# Editing a minibinder against FliJ

A tyrosine stands out from one helix of FliJ, a flagellar export protein from Paraburkholderia, in a patch of leucines and methionines bordered by arginines. Our starting design is a 64-residue minibinder that lays two helices against this patch.

Target: MTIERTVTSLARLVALRGREVDRLSLDLAGKRAQCERQRHTLARMENLKDSMEPGIVADARGYNPALALNRADYQVVLQDLIEMQRATLVRHETDVAESHDAFSHAAIKHKSLDTVLQRKQQMLQQAHAVREQKRQDQMATQAWLRQAHP

Starting binder: MTKEEQIAELQELHSIFDTLKNDAVEEARTTGSKEVKRSQEAIAKYLRILMGMVARDIETYKAM

Folding the sequences together gives this model.
Amino acid sequence: MTIERTVTSLARLVALRGREVDRLSLDLAGKRAQCERQRHTLARMENLKDSMEPGIVADARGYNPALALNRADYQVVLQDLIEMQRATLVRHETDVAESHDAFSHAAIKHKSLDTVLQRKQQMLQQAHAVREQKRQDQMATQAWLRQAHP
Amino acid sequence: MTKEEQIAELQELHSIFDTLKNDAVEEARTTGSKEVKRSQEAIAKYLRILMGMVARDIETYKAM
């Protein structure tokens, strides 16, 4: 296998790994967006629960015991809902961490291979430059010899 | 607070729960995670329970 063929094969592998890094980056971004939506939903549930705390319900002239009891029932169910949403958020956070690790691993492997490719491309460019300089020197020598024998 | 104002607050609460329920249903439909799907379906179920409780409270106030 020639040096040119080796560089071509390596360039294809680097490109393939680059596309895998891009795919994992998009997956990570999607998982982060899902996680943020779930954080926002949880925050809304918590704010709603806080806004439903018994307030001035015990005003003797405006007190309604049925309404006060119903607010307590809402609190119990809403608290159960909040705990379930927190568990969902933990799962999304775990998914983000796993996706981040997969992306990081692939990015490191891609960068390492790309570094090797760049070094081999540089060596190939240097080899071509040496050959071209020899060609120019040979042409100059032939031109000089023609001038010396009119 | 008037009876009508209390009913309006409960109708708004029902609307908020409905929005959160629809968000959970959509997350359950679009997720690739079986575990997340199950969790979001359960959350939607609880929100339907809360909506039912609000509807009963609205009827209670209308009857007062």

All structures and binding effects here are computed, and only experiments could confirm them. Each mutant is made from, and compared with, the best design so far, called the parent.

1. Given I16→D, the mutant is expected to fall short of the parent in binding. I16, on the binder's first helix, only brushes target R44 and L48. Aspartate forms a salt bridge with R44, but the binder's bridge to target R91 and hydrogen bond to T88 disappear, so the new charge pair may not cover its costs.

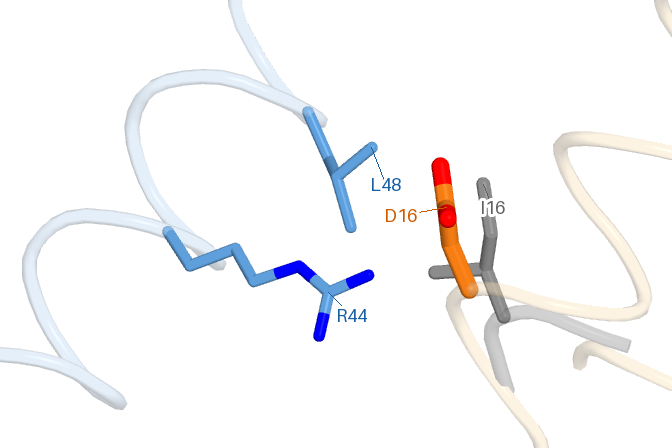
I16→D near target R44 and L48, with the old side chain gray, the new one orange and target residues blue. Here and below, any dashes link polar atoms that lie close in one sampled model; the discussion ignores those that don't recur across predictions.

2. For the I43→F mutant, predicted affinity declines. On the second helix, I43 rests against target L81, M84 and Q85. Phenylalanine reaches M45 but gives up M84, suggesting that the ring fits this spot less well.

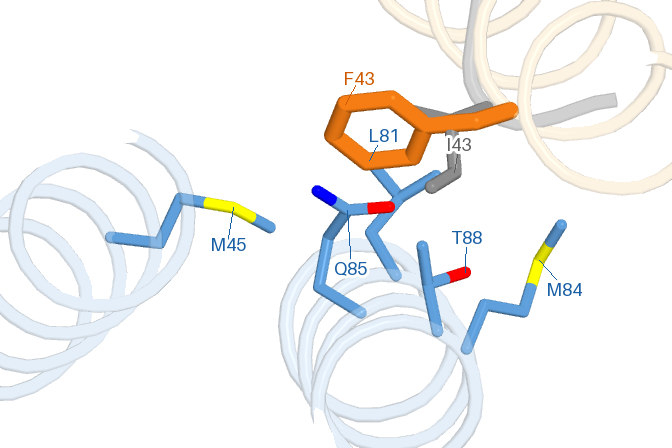
I43→F among target M45, L81, M84, Q85 and T88.

3. S39→A versus the parent: the mutant is predicted to bind tighter. The second-helix serine hydrogen-bonds to target T88 and R91, whereas alanine merely grazes T88. The contacts don't explain the gain, though alanine's preference for helices might. This becomes the parent.

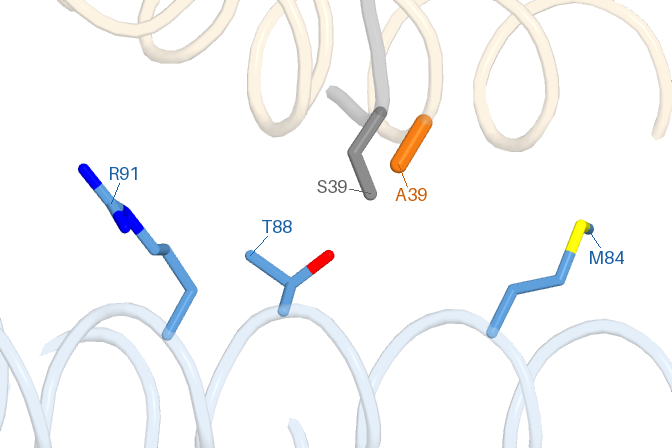
S39→A beside target M84, T88 and R91.

4. Modelled binding by the L47→I mutant trails the parent's. Both side chains meet target L81 from the second helix, so the contacts offer no explanation. Isoleucine branches closer to the backbone, which may suit this helical position less.

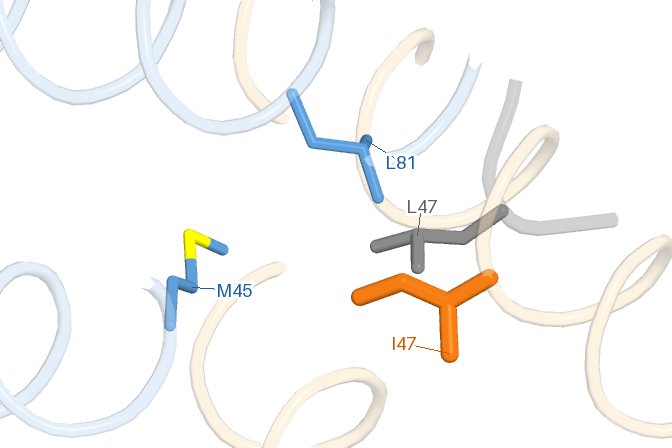
L47→I near target M45 and L81.

5. Carrying F17→A/M53→R, the binder is predicted to bind better than the parent. Alanine surrenders F17's contact with target L48. Arginine keeps methionine's contact with target Y74 while adding a salt bridge to D73 and a hydrogen bond to N70. The binder also repositions, pairing its E12 with target R44. Neither edit can take sole credit, and both carry forward.

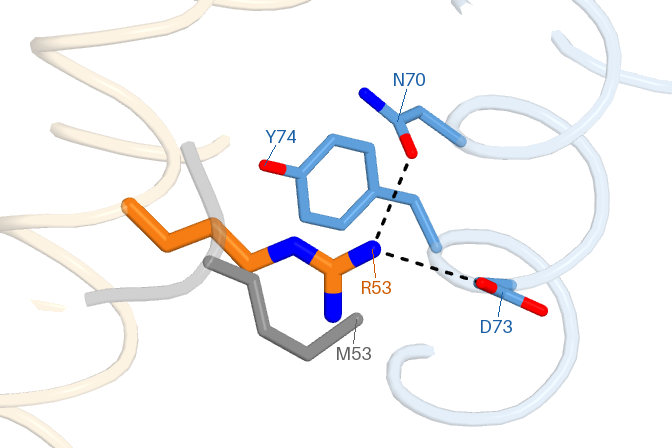
M53→R with target N70, D73 and Y74.

6. Grafting E12→Q/S15→D onto the parent loosens its predicted grip. On the first helix, E12 bridges to target R44 and leans on L48, while S15 hydrogen-bonds to R44. Neither replacement holds a steady contact, and the binder moves. Its D23 picks up R44, apparently without making up the loss.

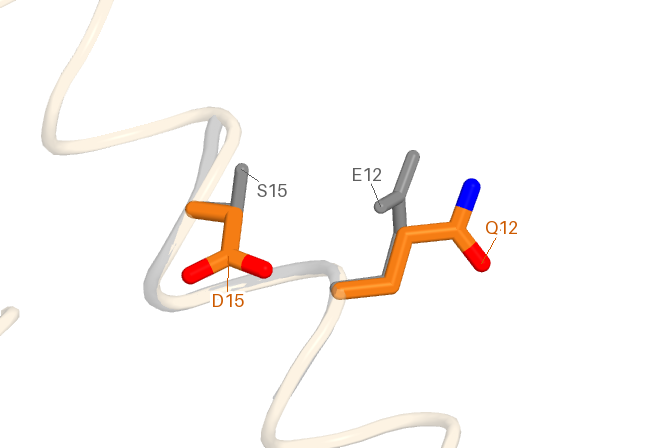
E12→Q/S15→D, with the old binder laid onto the new pose and no target residue close enough to draw.

7. Given E9→R/L50→Y, the mutant is expected to bind far more weakly than the parent. Binder E9 forms a salt bridge with target R71, and arginine puts a like charge there instead. At position 50, tyrosine keeps leucine's contact with target Y74 but trades V77 for M52. The binder shifts too. Repulsion is a plausible cause, though the two edits aren't separated.

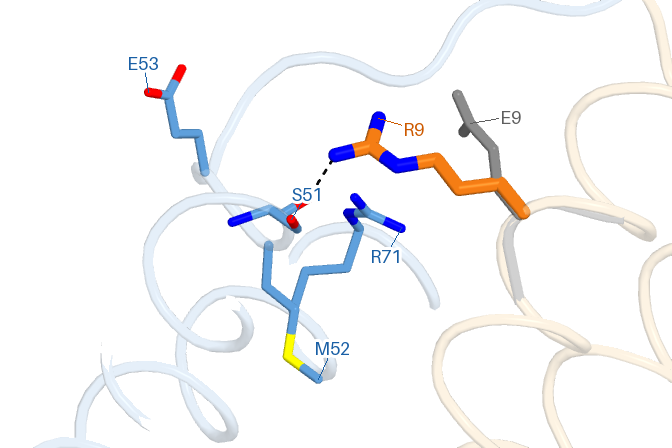
E9→R near target S51, M52, E53 and R71, with the old binder laid onto the new pose.

8. For E9→K, predicted affinity drops sharply. Lysine preserves glutamate's contacts with target L48 and S51 and adds M52, but cannot pair with R71. Both positive replacements lose that bridge, which suggests position 9 needs its negative charge.

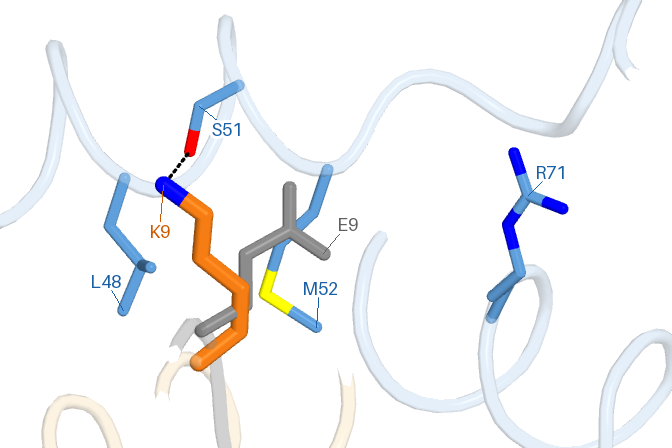
E9→K with target L48, S51, M52 and R71.

9. M1→Y versus the parent: the mutant is modelled as much weaker. The binder's terminal methionine lies against V57 in a target loop, while tyrosine only skims I56. Binder S15 also loses target R44, and L20 loses L81. The flexible methionine may fit the loop better than a rigid ring.

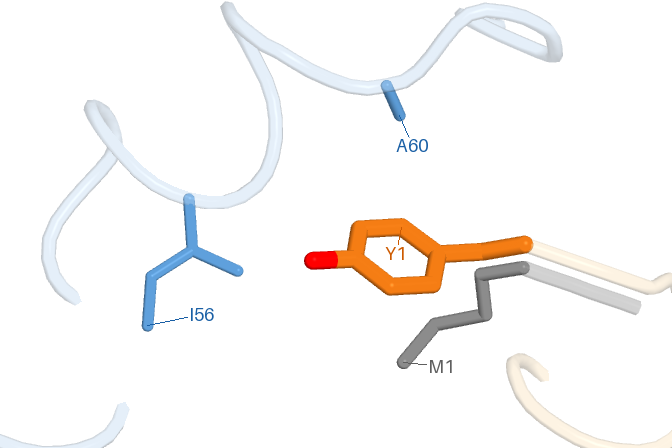
M1→Y near target I56 and A60, with the old binder laid onto the new pose.

10. Predicted binding by I16→Y lags far behind the parent's. In this parent, I16 nestles against target R44, M45 and L48. Tyrosine loses M45, and the binder moves, pulling its E12 and S15 off R44. The ring is probably too bulky for the space.

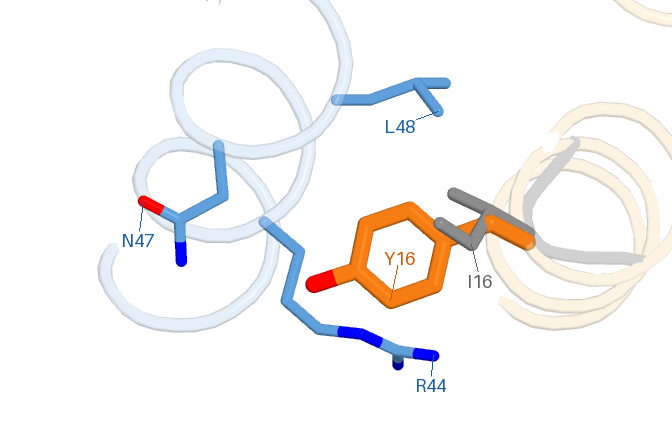
I16→Y near target R44, N47 and L48, with the old binder laid onto the new pose.

11. Carrying D57→Y, the binder is expected to bind worse than the parent. Late in the second helix, D57 hydrogen-bonds to target N70 and Y74. Tyrosine abandons both for target P65, and the binder settles differently. The small carboxylate seems to help hold this end in place.

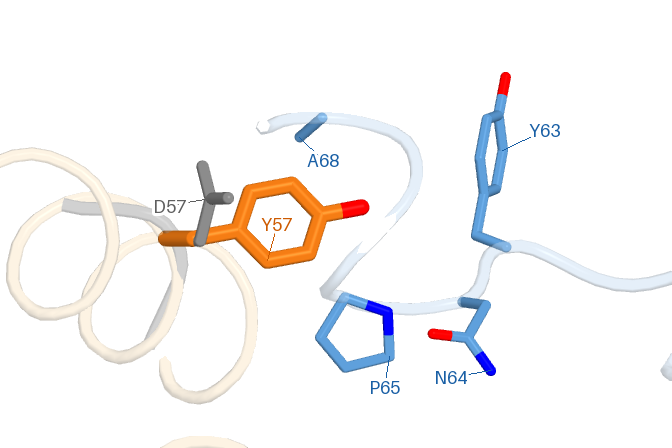
D57→Y near target Y63, N64, P65 and A68, with the old binder laid onto the new pose.

12. Adding T19→D/R53→K to the parent weakens its computed hold. Where threonine hardly reaches target T41 and R44, aspartate bridges to R44, but binder E12 and S15 lose that arginine as the binder shifts. Lysine only grazes target D73 and Y74, dropping R53's salt bridge and its hydrogen bond to N70. Either edit could be responsible.

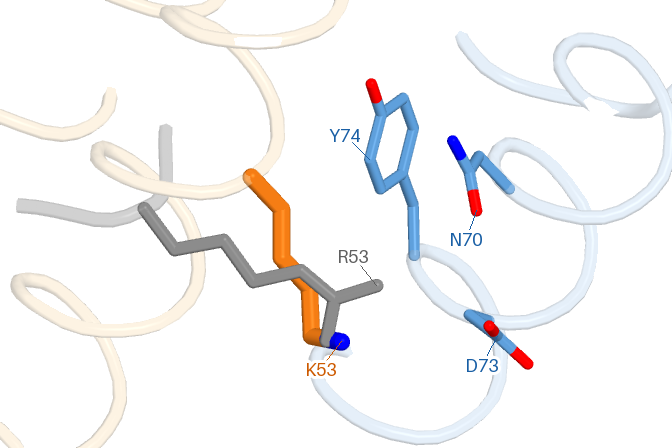
R53→K with target N70, D73 and Y74.

13. Given V54→I, the mutant is expected to fall below the parent. Binder V54 presses against target Y74 and makes a backbone hydrogen bond with it. Isoleucine keeps the packing and reaches M52, but that bond goes, as does binder R53's bond to target N70. Even one extra carbon may crowd this spot.

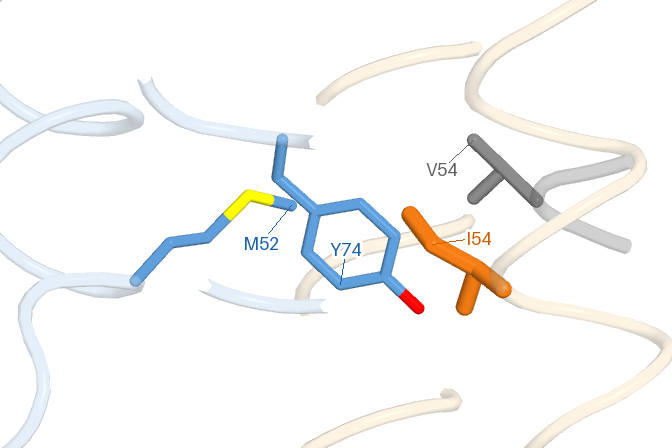
V54→I with target M52 and Y74.

14. For L10→Y/E27→I, predicted affinity holds about steady. On the first helix, tyrosine keeps L10's contact with target Y74 and adds R71, while isoleucine forfeits E27's salt bridge to target R91. The effects may cancel, or both may be small. The parent stays.

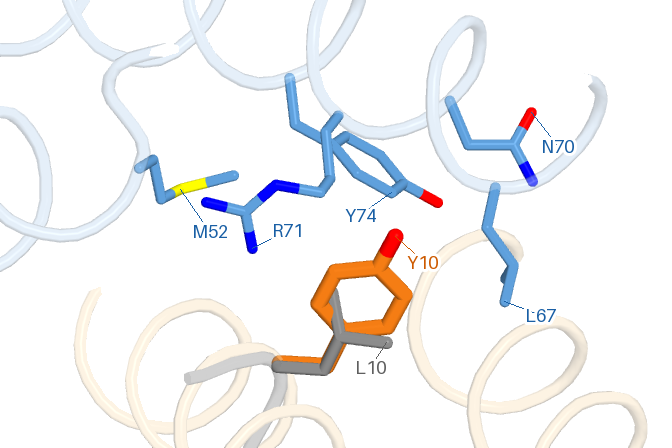
L10→Y among target M52, L67, N70, R71 and Y74.

15. E12→W versus the parent: the mutant is predicted to bind far more weakly. Tryptophan touches target L48 and S51 but cannot replace glutamate's bridge to R44. The binder moves, and its S15 and I16 lose R44 as well. Together with the earlier glutamine, this suggests that the charge helps seat the first helix.

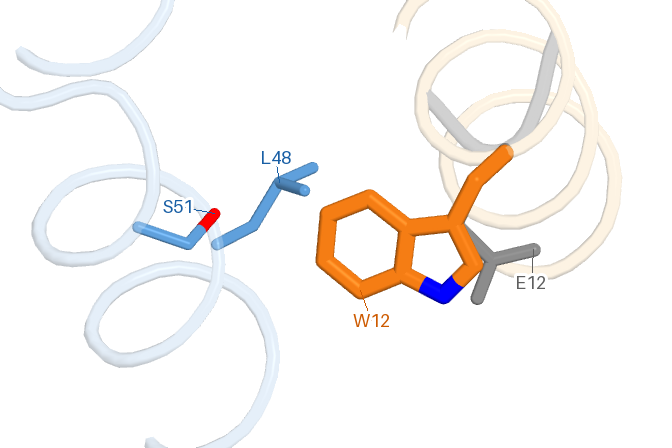
E12→W near target L48 and S51, with the old binder laid onto the new pose.

16. Modelled binding by I43→L surpasses the parent's. Both residues lie against target M84, and binder D57 gains packing with target N70. The contacts say little about why, but leucine may sit more comfortably in the helix than isoleucine while avoiding phenylalanine's bulk. This becomes the parent.

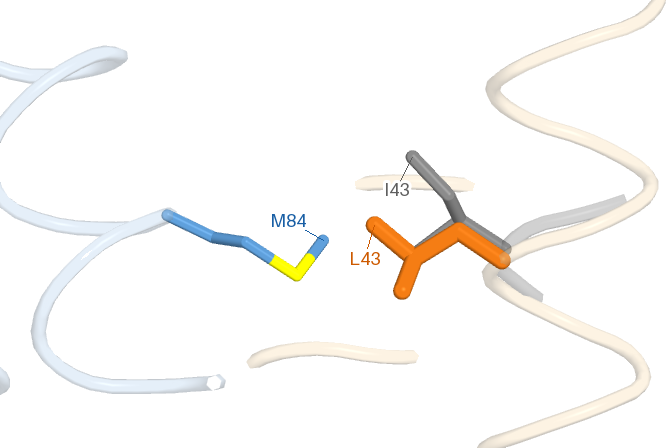
I43→L against target M84.

17. Carrying I16→K, the binder is predicted to bind worse than the parent. Lysine exchanges isoleucine's packing against target R44, M45 and L48 for hydrogen bonds to N47 and S51. The binder shifts, rearranging how its M1 meets the target loop. Considering aspartate and tyrosine too, position 16 appears to prefer a compact, nonpolar side chain.

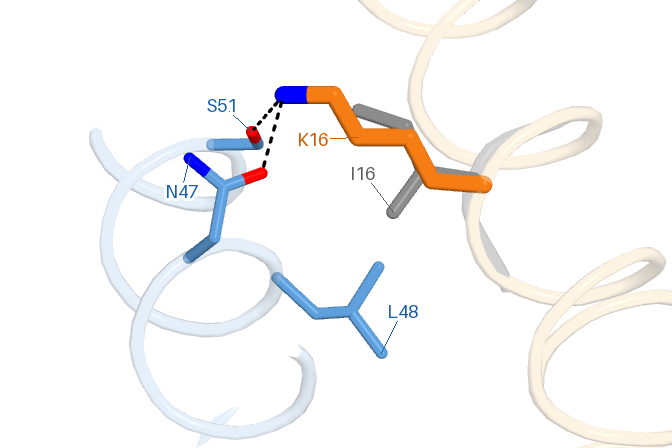
I16→K near target N47, L48 and S51, with the old binder laid onto the new pose.

The best design carries F17→A/S39→A/I43→L/M53→R. It is predicted to bind far better than the start, with a confidently modelled interface.

Final binder: MTKEEQIAELQELHSIADTLKNDAVEEARTTGSKEVKRAQEALAKYLRILMGRVARDIETYKAM

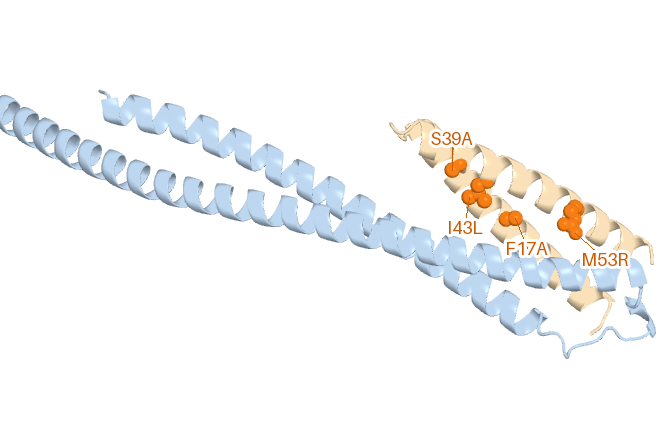
The final complex, with the target pale blue, the binder pale orange and side chains that differ from the start as orange spheres.

## What FliJ wants from a binder

The predictions favor a core of modestly sized aliphatic side chains: binder I16 against target M45 and L48, L43 against M84, L47 against L81, and L50 and V54 against Y74. Binder L13 and L20 also line this core but were not varied. Methionine is favored over tyrosine at the binder's first position, beside the target loop.

Around that core, the models favor matched polar partners: binder E9 for target R71, E12 for R44, and D57 for N70 and Y74. Binder R53 pairs with target D73, although its benefit was never isolated from A17's. At binder position 39, alanine is preferred to a hydrogen-bonding serine.

The predictions argue against positive charge at binder position 9, either charge at 16, and aromatic rings at 1, 12, 16, 43 or 57. They also disfavor isoleucine at 47 and 54, where even a conservative swap costs predicted affinity.